The target is an anti-sigma factor antagonist from Paenibacillus, possibly a single domain of it.

Target sequence: MNPFSIKDVREAGSALIVELQGSLTMEAEQPLLNLRDWKRGLGGSSRTLVFDFRLVSSFSSSGIRVLTRIVRWGADGGYQSFAHGLTEQYQRLFRMLGLTTYLMIYPDEYSILQRLEA

Starting antibody Fv, with each chain numbered sequentially: VH: EVQLVESGGDLVKPGGSLKLSCAASGFDFSKKGMSWVRQTPDKRLEWVATIFSSTGTKYYPDTVKGRFTISRDNAKNTLYLQMSSLKSEDTAMYYCTRPVLQLSDGRKIVDYWGQGTSVTVSS VL: NIMMTQSPSSLAVSAGEKVTMNCKSSQSLFFYAEEKDALAWYQQKPGQSPKLLIYWASTRASGVPDRFTGSGSGTDFTLTISSVQTEDLAVYYCHQRLSGPSHTFGGGTKLEIK

Folding the sequences together gives this model.
Amino acid sequence: MNPFSIKDVREAGSALIVELQGSLTMEAEQPLLNLRDWKRGLGGSSRTLVFDFRLVSSFSSSGIRVLTRIVRWGADGGYQSFAHGLTEQYQRLFRMLGLTTYLMIYPDEYSILQRLEA
Amino acid sequence: EVQLVESGGDLVKPGGSLKLSCAASGFDFSKKGMSWVRQTPDKRLEWVATIFSSTGTKYYPDTVKGRFTISRDNAKNTLYLQMSSLKSEDTAMYYCTRPVLQLSDGRKIVDYWGQGTSVTVSS
Amino acid sequence: NIMMTQSPSSLAVSAGEKVTMNCKSSQSLFFYAEEKDALAWYQQKPGQSPKLLIYWASTRASGVPDRFTGSGSGTDFTLTISSVQTEDLAVYYCHQRLSGPSHTFGGGTKLEIK
């Protein structure tokens, strides 16, 4: 297993893009929760959160719970959430767990940006 | 009425440069991503470049990366394609497009294409 | 890149006949967020730019006649024209819209009317 890290954080128009790396386990909770005051929004004028999971190797139940908290706070009125870089197996898992109610899974960043400019 | 009108196509020699323009009207150009697609003499269609409006992010296939630059001037509602180090395989009709994917939320997206501008790269 | 293969490369039929043309992708075009296949069909009449006919594999674009039907899923897709009209003379392209930015086109099927 690779240790978790936040590889990059960048703004692209109204989107905050968060590139993640390694295994999303319990160790991901504090770095993710400290990245933003999620309950108050994304900062600045950002209205869209994008998780880039291309370099994420696995998700534990605690990693999924942290993600769920963040995307649910967004849905409650702060921002909409997207993800890409998931394998087919994890896309099915996230759907089965109901996470896709709050997190729209797209095939790549290009598709997400195209959606936002639709 | 949405209109996309390309211009600047010409005959150029290999290694040369050319700048294409696309005048856009009938929609809020400043808020829409735009693309170039070319059609080679054998009628094959090939995506060439995309620029997003809010991010300014640019994308290219490997066949043109480093040689072509897509840009936009939102004040003039104009899309550009700067081409350099042109090769004979760049000979094509170049179309300005606004390609869009219809979303599950019911927003309809209309796919618009210009009439094209012809580029010939020949000795 | 997702490779798109069309067959046949050309065909000729009489007006009123049914035609079928095929498109195959090198990998599944299923788009999980939309629960649809990200496959489009374009029509290009002589001297014109391409025009969108079908998106999401089977949904007709605005103004497209009912005789045009898209079907298939995964990697295998079909465009059917139930009763060909003389104005249907064109090259037809399939186009994958799943994996960007390299949204690839098939090589085209040329339809001629006898």
């Amino acid at each position: 297993m690779n240790p978790f890290s936040i590889k990059d954080v960048r703004e692209a128009g109204s989107a905050l893009i968060v590139e993640l790396q390694g295994s999303l386990t319990m160790e991901a909770e504090q770095p993710l929760l400290n990245l933003r005051d999620w309950k108050r929004g994304l900062g600045g004028s950002s209205r869209t959160l994008v998780f880039d999971f291309r370099l994420v190797s696995s998700f534990s139940s605690s990693g999924i719970r942290v993600l769920t908290r963040i995307v649910r706070w967004g849905a409650d009125g702060g921002y909409q959430s997207f993800a890409h870089g998931l394998t087919e197996q994890y896309q099915r898992l996230f759907r089965m767990l109901g996470l896709t109610t709050y997190l729209m899974i797209y095939p790549d960043e290009y598709s997400i940006l195209q959606r936002l400019e639709a | 009425e949405v209109q996309l009108v390309e211009s600047g196509g010409d005959l150029v020699k290999p290694g040369g440069s050319l700048k294409l323009s696309c005048a856009a009207s009938g929609f809020d150009f400043s808020k829409k991503g735009m693309s170039w697609v070319r059609q080679t003499p054998d009628k094959r269609l090939e995506w060439v470049a995309t620029i997003f409006s809010s991010t300014g992010t640019k994308y290219y296939p490997d066949t043109v990366k480093g040689r072509f630059t897509i840009s936009r001037d939102n004040a003039k509602n104009t899309l550009y394609l700067q081409m350099s180090s042109l090769k004979s395989e760049d000979t094509a009709m170049y179309y300005c497009t606004r390609p869009v994917l219809q979303l599950s939320d019911g927003r309809k997206i209309v796919d618009y294409w210009g009439q094209g501008t012809s580029v010939t790269v020949s000795s | 890149n997702i490779m798109m293969t069309q067959s046949p490369s050309s065909l000729a039929v009489s007006a009123g006949e049914k035609v079928t043309m095929n498109c195959k992708s090198s990998q599944s075009l299923f788009f999980y967020a939309e629960e649809k296949d990200a496959l489009a069909w374009y029509q290009q009449k002589p001297g014109q730019s391409p025009k969108l006919l079908i998106y999401w594999a089977s949904t007709r674009a605005s103004g497209v006649p009912d005789r045009f039907t898209g079907s298939g899923s995964g990697t295998d897709f079909t465009l059917t024209i139930s009763s060909v009209q003389t104005e249907d003379l064109a090259v037809y392209y399939c186009h994958q819209r799943l994996s960007g930015p390299s949204h690839t086109f098939g090589g085209g099927t040329k339809l001629e009317i006898k």

All structures and outcomes here are computed predictions, not measurements.

What happens with heavy T50S + light G100P? Heavy Thr50 hydrogen-bonds to and packs against target Tyr110, while the backbone of light Gly100 hydrogen-bonds to target Asp108.

Result: The pair is predicted to bind far worse than the starting design, which remains the parent sequence. The complex cannot be placed reliably, so new contacts are unknown. Proline lacks a backbone NH and serine offers less packing surface, so either edit could be responsible.

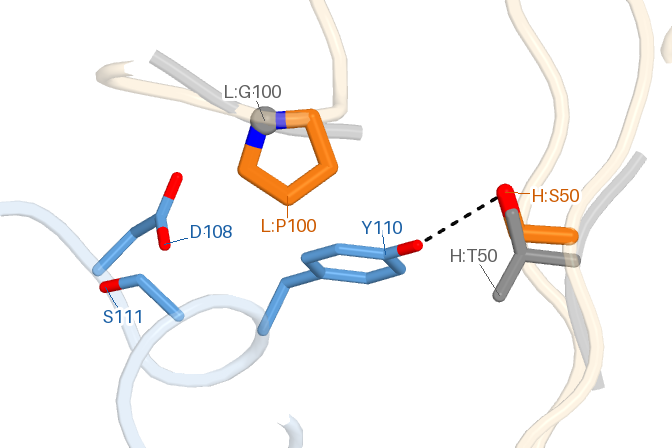
Light G100P and heavy T50S, with old side chains in gray, new ones in orange, and target Asp108, Tyr110 and Ser111 in blue. In every panel, a dashed line is a polar contact in that particular model; only those that persist from model to model count as bonds in the text.

What does heavy Q102S do in CDR-H3, where Gln102 makes no lasting contact with the target?

Result: Predicted binding is about the same, and the parent sequence stays. Heavy Ser102 also leaves the target alone, probably explaining the tolerance. Elsewhere, the light Leu98 backbone gains a hydrogen bond to target Ser111, while heavy Tyr59 loses one to target Glu109.

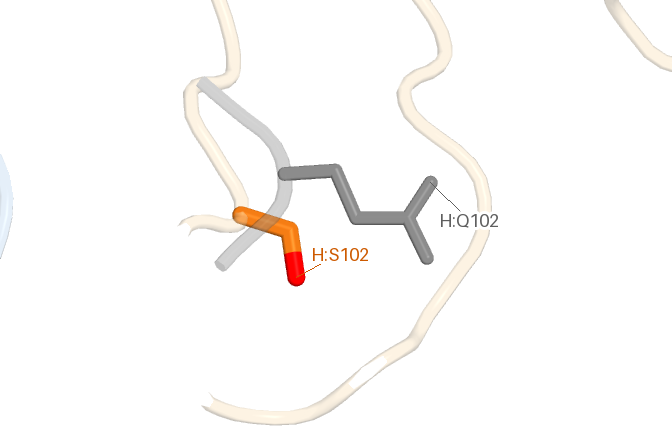
Heavy Q102S, with no target residue near enough to draw.

How does light L98M fare in CDR-L3, where Leu98 rests against target Pro107?

Result: The calculation shows little preference, so the edit is dropped. Light Met98 covers the same proline, apparently an even trade of flexible hydrophobic side chains.

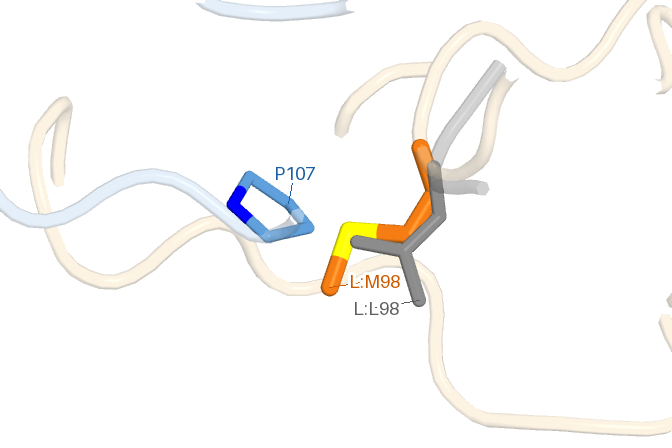
Light L98M beside target Pro107.

What about heavy Y59L + light Y32L? Heavy Tyr59 hydrogen-bonds to target Glu109 and packs against Tyr110. Light Tyr32 lies along target Glu88, Gln91, Arg92 and Arg95, hydrogen-bonding to Glu88 and, through its backbone, Arg95.

Result: This pair underperforms in silico and is discarded. Heavy Leu59 keeps only target Tyr110, and light Leu32 only target Gln91. Losing hydroxyls and broad rings probably hurts on these polar surfaces, though the edits' shares are unknown.

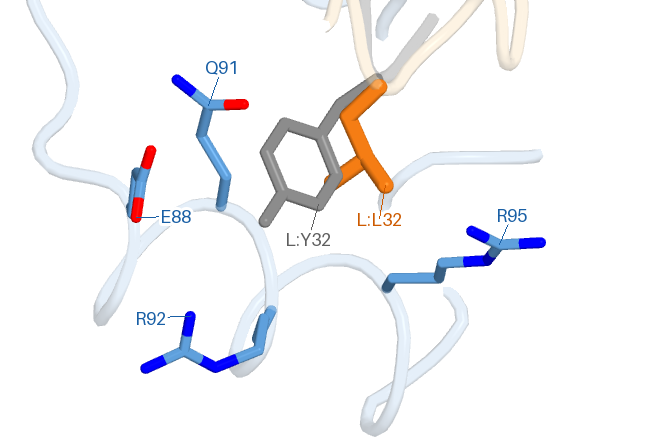
Light Y32L with target Glu88, Gln91, Arg92 and Arg95.

What does light L98Y do, putting a ring where leucine meets target Pro107?

Result: It is predicted to bind better and becomes the parent sequence. Light Tyr98 keeps the proline contact and adds a backbone hydrogen bond to target Ser111. That bond appeared earlier without benefit, so the likelier explanation is that an aromatic face suits the proline ring.

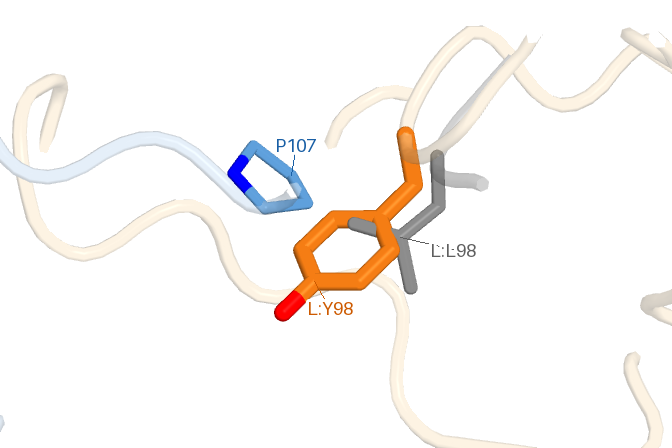
Light L98Y beside target Pro107.

How does light Y98N + G100S fare? Light Tyr98 contacts target Pro107 and Ser111, and the light Gly100 backbone bonds to target Asp108.

Result: The calculation disfavors the pair, leaving the parent sequence in place. Light Asn98 only grazes target Asp108 and Ser111, and light Ser100 only grazes Asp108. Hydrogen bonds gained elsewhere apparently cannot make up for the lost proline packing and backbone bonds.

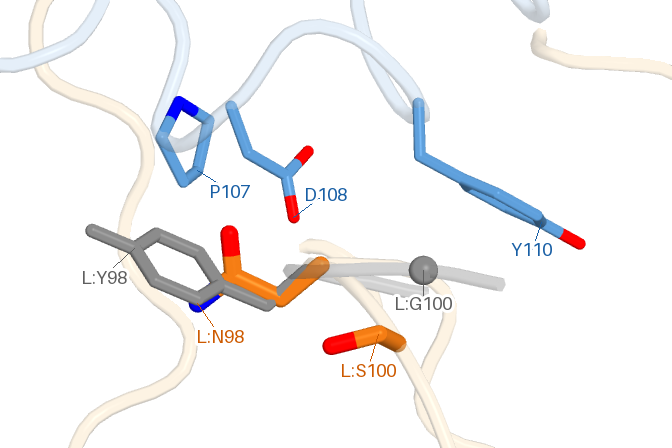
Light Y98N and G100S with target Pro107, Asp108 and Tyr110.

What happens with heavy S54L + light F31L? Heavy Ser54 hydrogen-bonds to target Glu117 through both side chain and backbone, and light Phe31 packs against target Tyr106 and Pro107.

Result: The pair outperforms the parent sequence in silico, and both edits carry forward. Heavy Leu54 keeps the backbone bond and reaches target Gly13, Ser14, Ala15 and Leu113, while light Leu31 retains its predecessor's partners. Covering that largely nonpolar patch may explain the gain, but neither edit is tested alone.

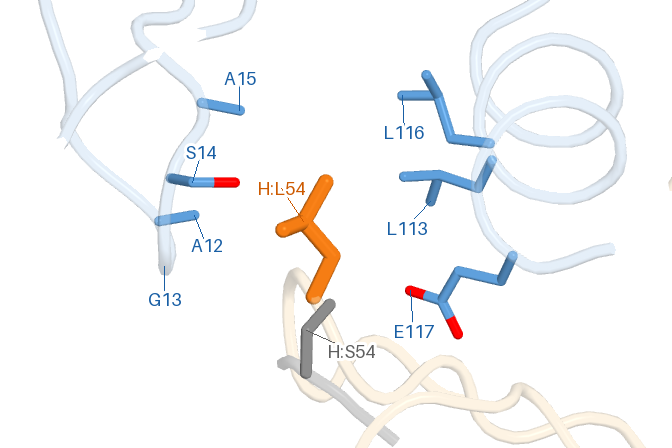
Heavy S54L with target residues including Gly13, Ser14, Ala15, Leu113 and Glu117.

What about heavy L54F, enlarging the leucine that covers target Gly13, Ser14, Ala15 and Leu113?

Result: Predicted binding hardly changes, and leucine stays. Heavy Phe54 keeps the backbone bond to target Glu117 but packs only against Ser14. The contacts do not explain the tie, which cautions against crediting leucine's exact fit.

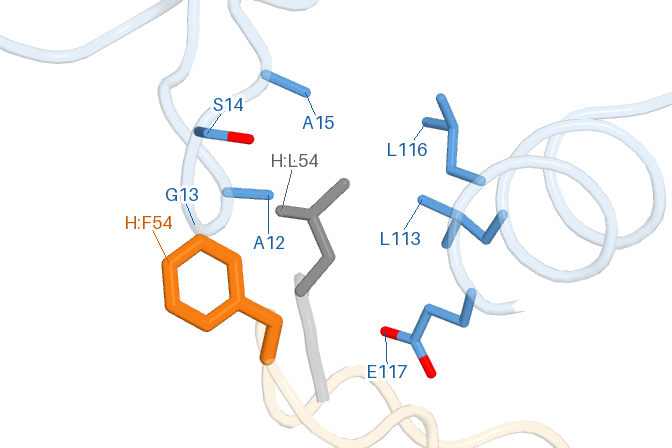
Heavy L54F with target residues including Gly13, Ser14, Ala15, Leu113 and Glu117.

How does heavy F52H + Q102G fare? Heavy Phe52 lies against target Tyr110, Leu113, Gln114 and Glu117, whereas heavy Gln102 has no stable partner.

Result: The pair is predicted to bind worse and is dropped. Heavy His52 reaches only target Tyr110 and Leu113, and heavy Thr50 loses its bond to Tyr110. The smaller, more polar ring is the likelier cause, although heavy Gly102, still without a partner, could loosen its loop.

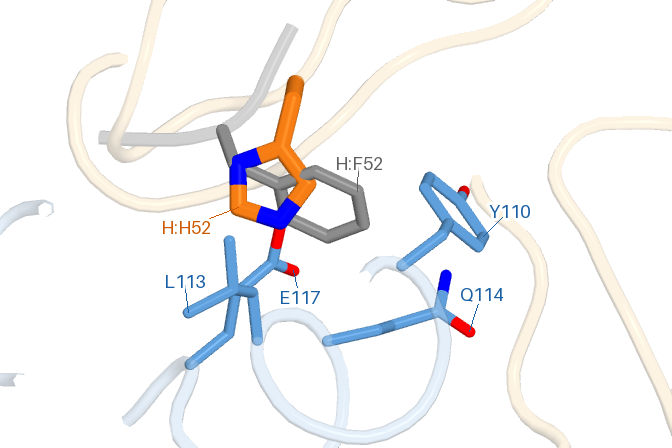
Heavy F52H with target Tyr110, Leu113, Gln114 and Glu117.

What does light P101S do, now that this CDR-L3 proline only brushes target Tyr110?

Result: The edit is favored by the calculation and joins the parent sequence. Light Ser101 has no persistent target contact, so contacts do not explain the gain. Removing proline may let the loop settle more comfortably.

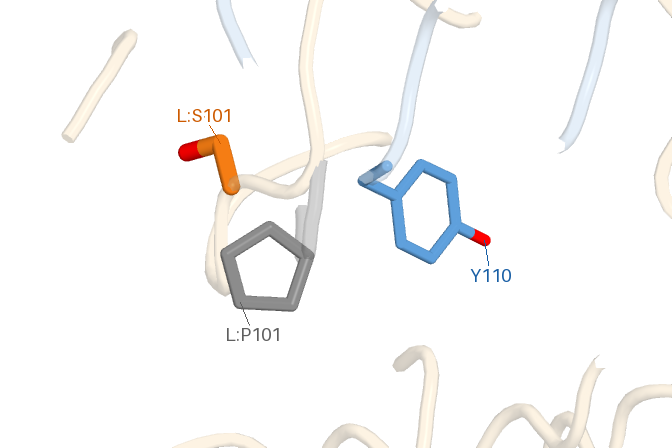
Light P101S near target Tyr110.

What happens with heavy L103I, at a CDR-H3 leucine that currently has no consistent target contact?

Result: The two designs are level in silico, and leucine stays. Heavy Ile103 packs against target Arg115, but this contact seems to add little.

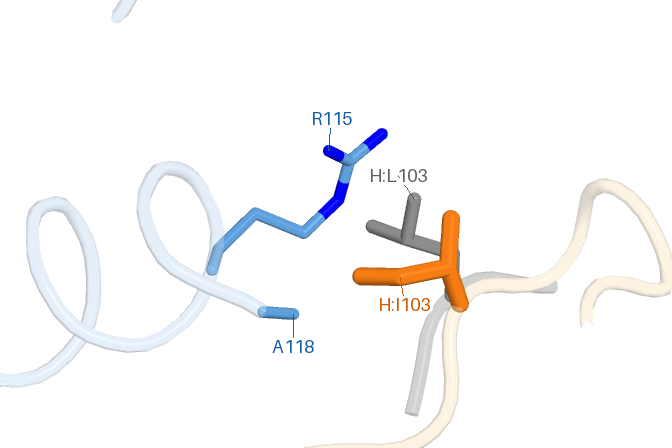
Heavy L103I with target Arg115 and Ala118.

What about heavy T57K + light E34D? Heavy Thr57 grazes target Arg10 and Glu109. Light Glu34 hydrogen-bonds to and packs against target Tyr106, and forms a salt bridge with Arg115.

Result: Predicted binding is worse, so neither edit is kept. Heavy Lys57 gains a salt bridge to target Glu109, while light Asp34 retains only the hydrogen bond to target Tyr106. Light Arg97 also loses its backbone bond to target Gln114. This round alone cannot assign the cost.

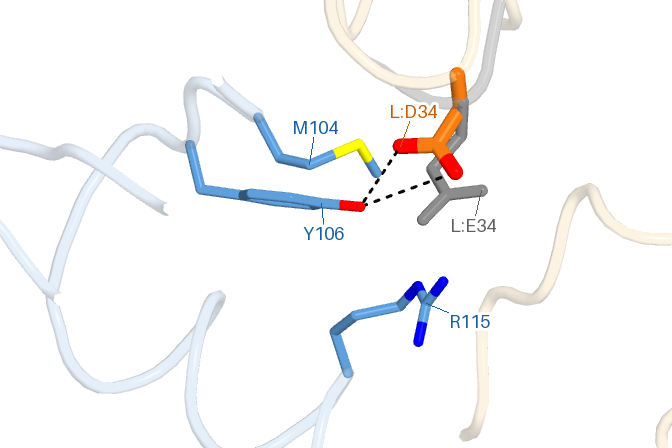
Light E34D with target Met104, Tyr106 and Arg115.

How does heavy Y59T + light L31D fare? Heavy Tyr59 engages target Glu109 and Tyr110, and light Leu31 covers target Pro107.

Result: The calculation strongly disfavors the pair, and the parent sequence stands. Heavy Thr59 still touches target Tyr110 but loses Glu109, and light Asp31 merely skims target Tyr106. Placing a charge by the nonpolar proline and shortening the tyrosine may both contribute.

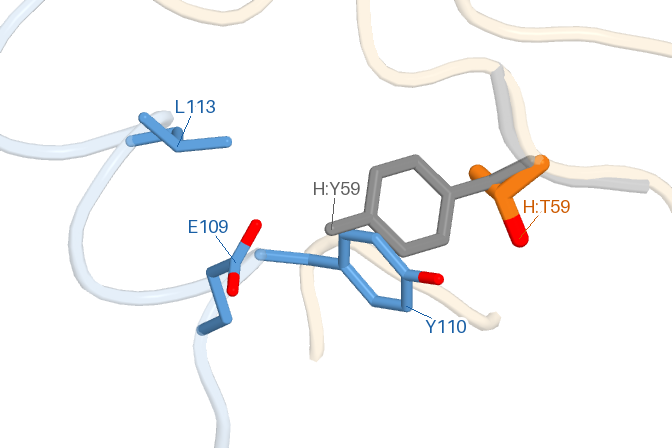
Heavy Y59T with target Glu109, Tyr110 and Leu113.

What does heavy Q102S + S104A do, at CDR-H3 positions without lasting target contacts?

Result: Predicted binding is essentially unchanged, and the edits are dropped. Neither new residue engages the target, suggesting that these side chains matter little.

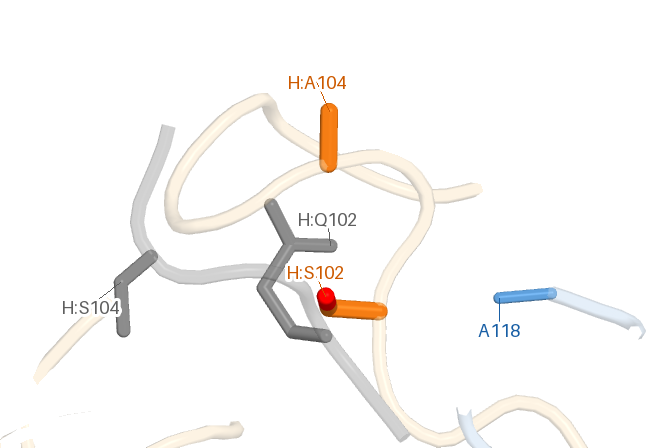
Heavy Q102S and S104A near target Ala118.

What happens with light E34D alone, shortening the glutamate that meets target Tyr106 and Arg115?

Result: It performs about the same in silico, and glutamate stays. Light Asp34 loses packing but keeps the hydrogen bond to target Tyr106 and, this time, the salt bridge to Arg115. The earlier loss therefore probably comes from heavy T57K or the combination, perhaps because the lysine sits near target Arg10.

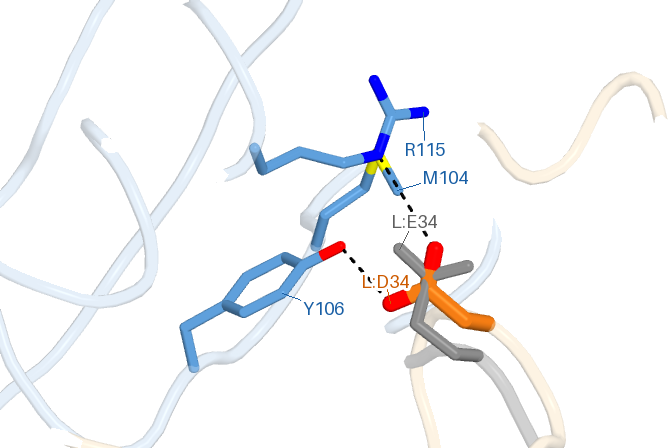
Light E34D with target Met104, Tyr106 and Arg115.

What about heavy K31R in CDR-H1, where lysine only brushes target Glu117?

Result: The calculation finds little difference, and lysine stays. Heavy Arg31 is just as marginal, probably too poorly placed to exploit the opposite charge.

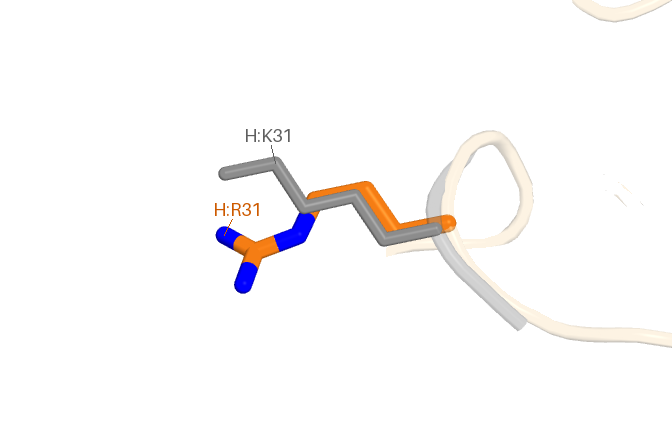
Heavy K31R, with no target residue near enough to draw.

How does heavy K31H fare, replacing the same lysine at the fringe of target Glu117?

Result: Predicted binding holds steady, and the parent sequence is retained. Heavy His31 also just grazes the glutamate, suggesting that a full positive charge is unnecessary here.

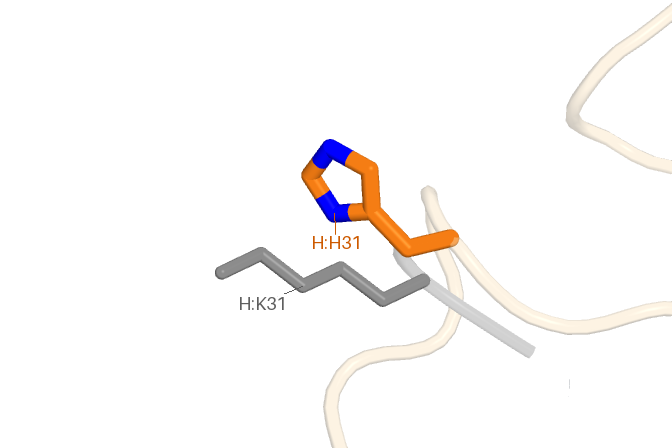
Heavy K31H, with no target residue near enough to draw.

The best design carries heavy S54L and light F31L + L98Y + P101S. It has a confidently modelled interface and is predicted to bind far better than the start.

Final sequence: VH: EVQLVESGGDLVKPGGSLKLSCAASGFDFSKKGMSWVRQTPDKRLEWVATIFSLTGTKYYPDTVKGRFTISRDNAKNTLYLQMSSLKSEDTAMYYCTRPVLQLSDGRKIVDYWGQGTSVTVSS VL: NIMMTQSPSSLAVSAGEKVTMNCKSSQSLFLYAEEKDALAWYQQKPGQSPKLLIYWASTRASGVPDRFTGSGSGTDFTLTISSVQTEDLAVYYCHQRYSGSSHTFGGGTKLEIK

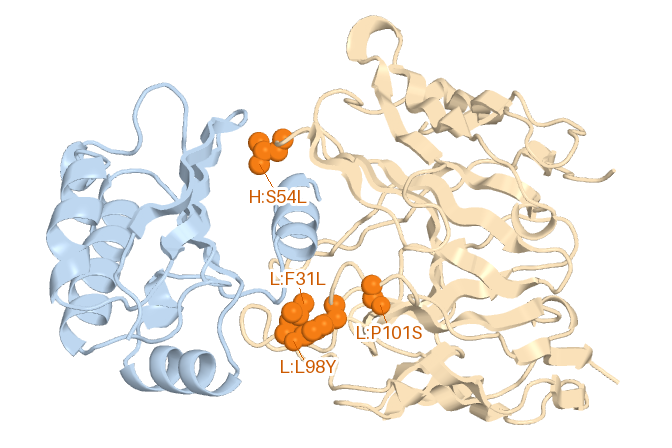
The whole final complex, with the target pale blue, the binder pale orange and side chains that differ from the start as orange spheres.

What does this target want from a binder? The predictions favor a grip on the target helix from Glu109 to Glu117 and the loop before it. Along the helix, they favor heavy Phe52 for broad nonpolar packing, heavy Thr50 and Tyr59 for hydrogen bonds around target Tyr110, and leucine or phenylalanine at heavy 54, with CDR-H1 and CDR-H2 backbones bonding to target Glu117.

At target Pro107, they favor an aromatic at light 98 and a hydrophobic residue at light 31. The favored design also has light Tyr32 against target Arg95, an acid at light 34 facing target Tyr106 and Arg115, glycine at light 100 bonding to target Asp108, and serine in place of proline at light 101. Heavy 31 and 102 to 104 tolerate several substitutions without predicted gain.

The calculations argue against shrinking the contacting tyrosines, making heavy 52 or the residues covering target Pro107 small and polar, replacing light Gly100, or placing lysine at heavy 57. Each of these warnings comes from paired edits, so the individual costs remain uncertain.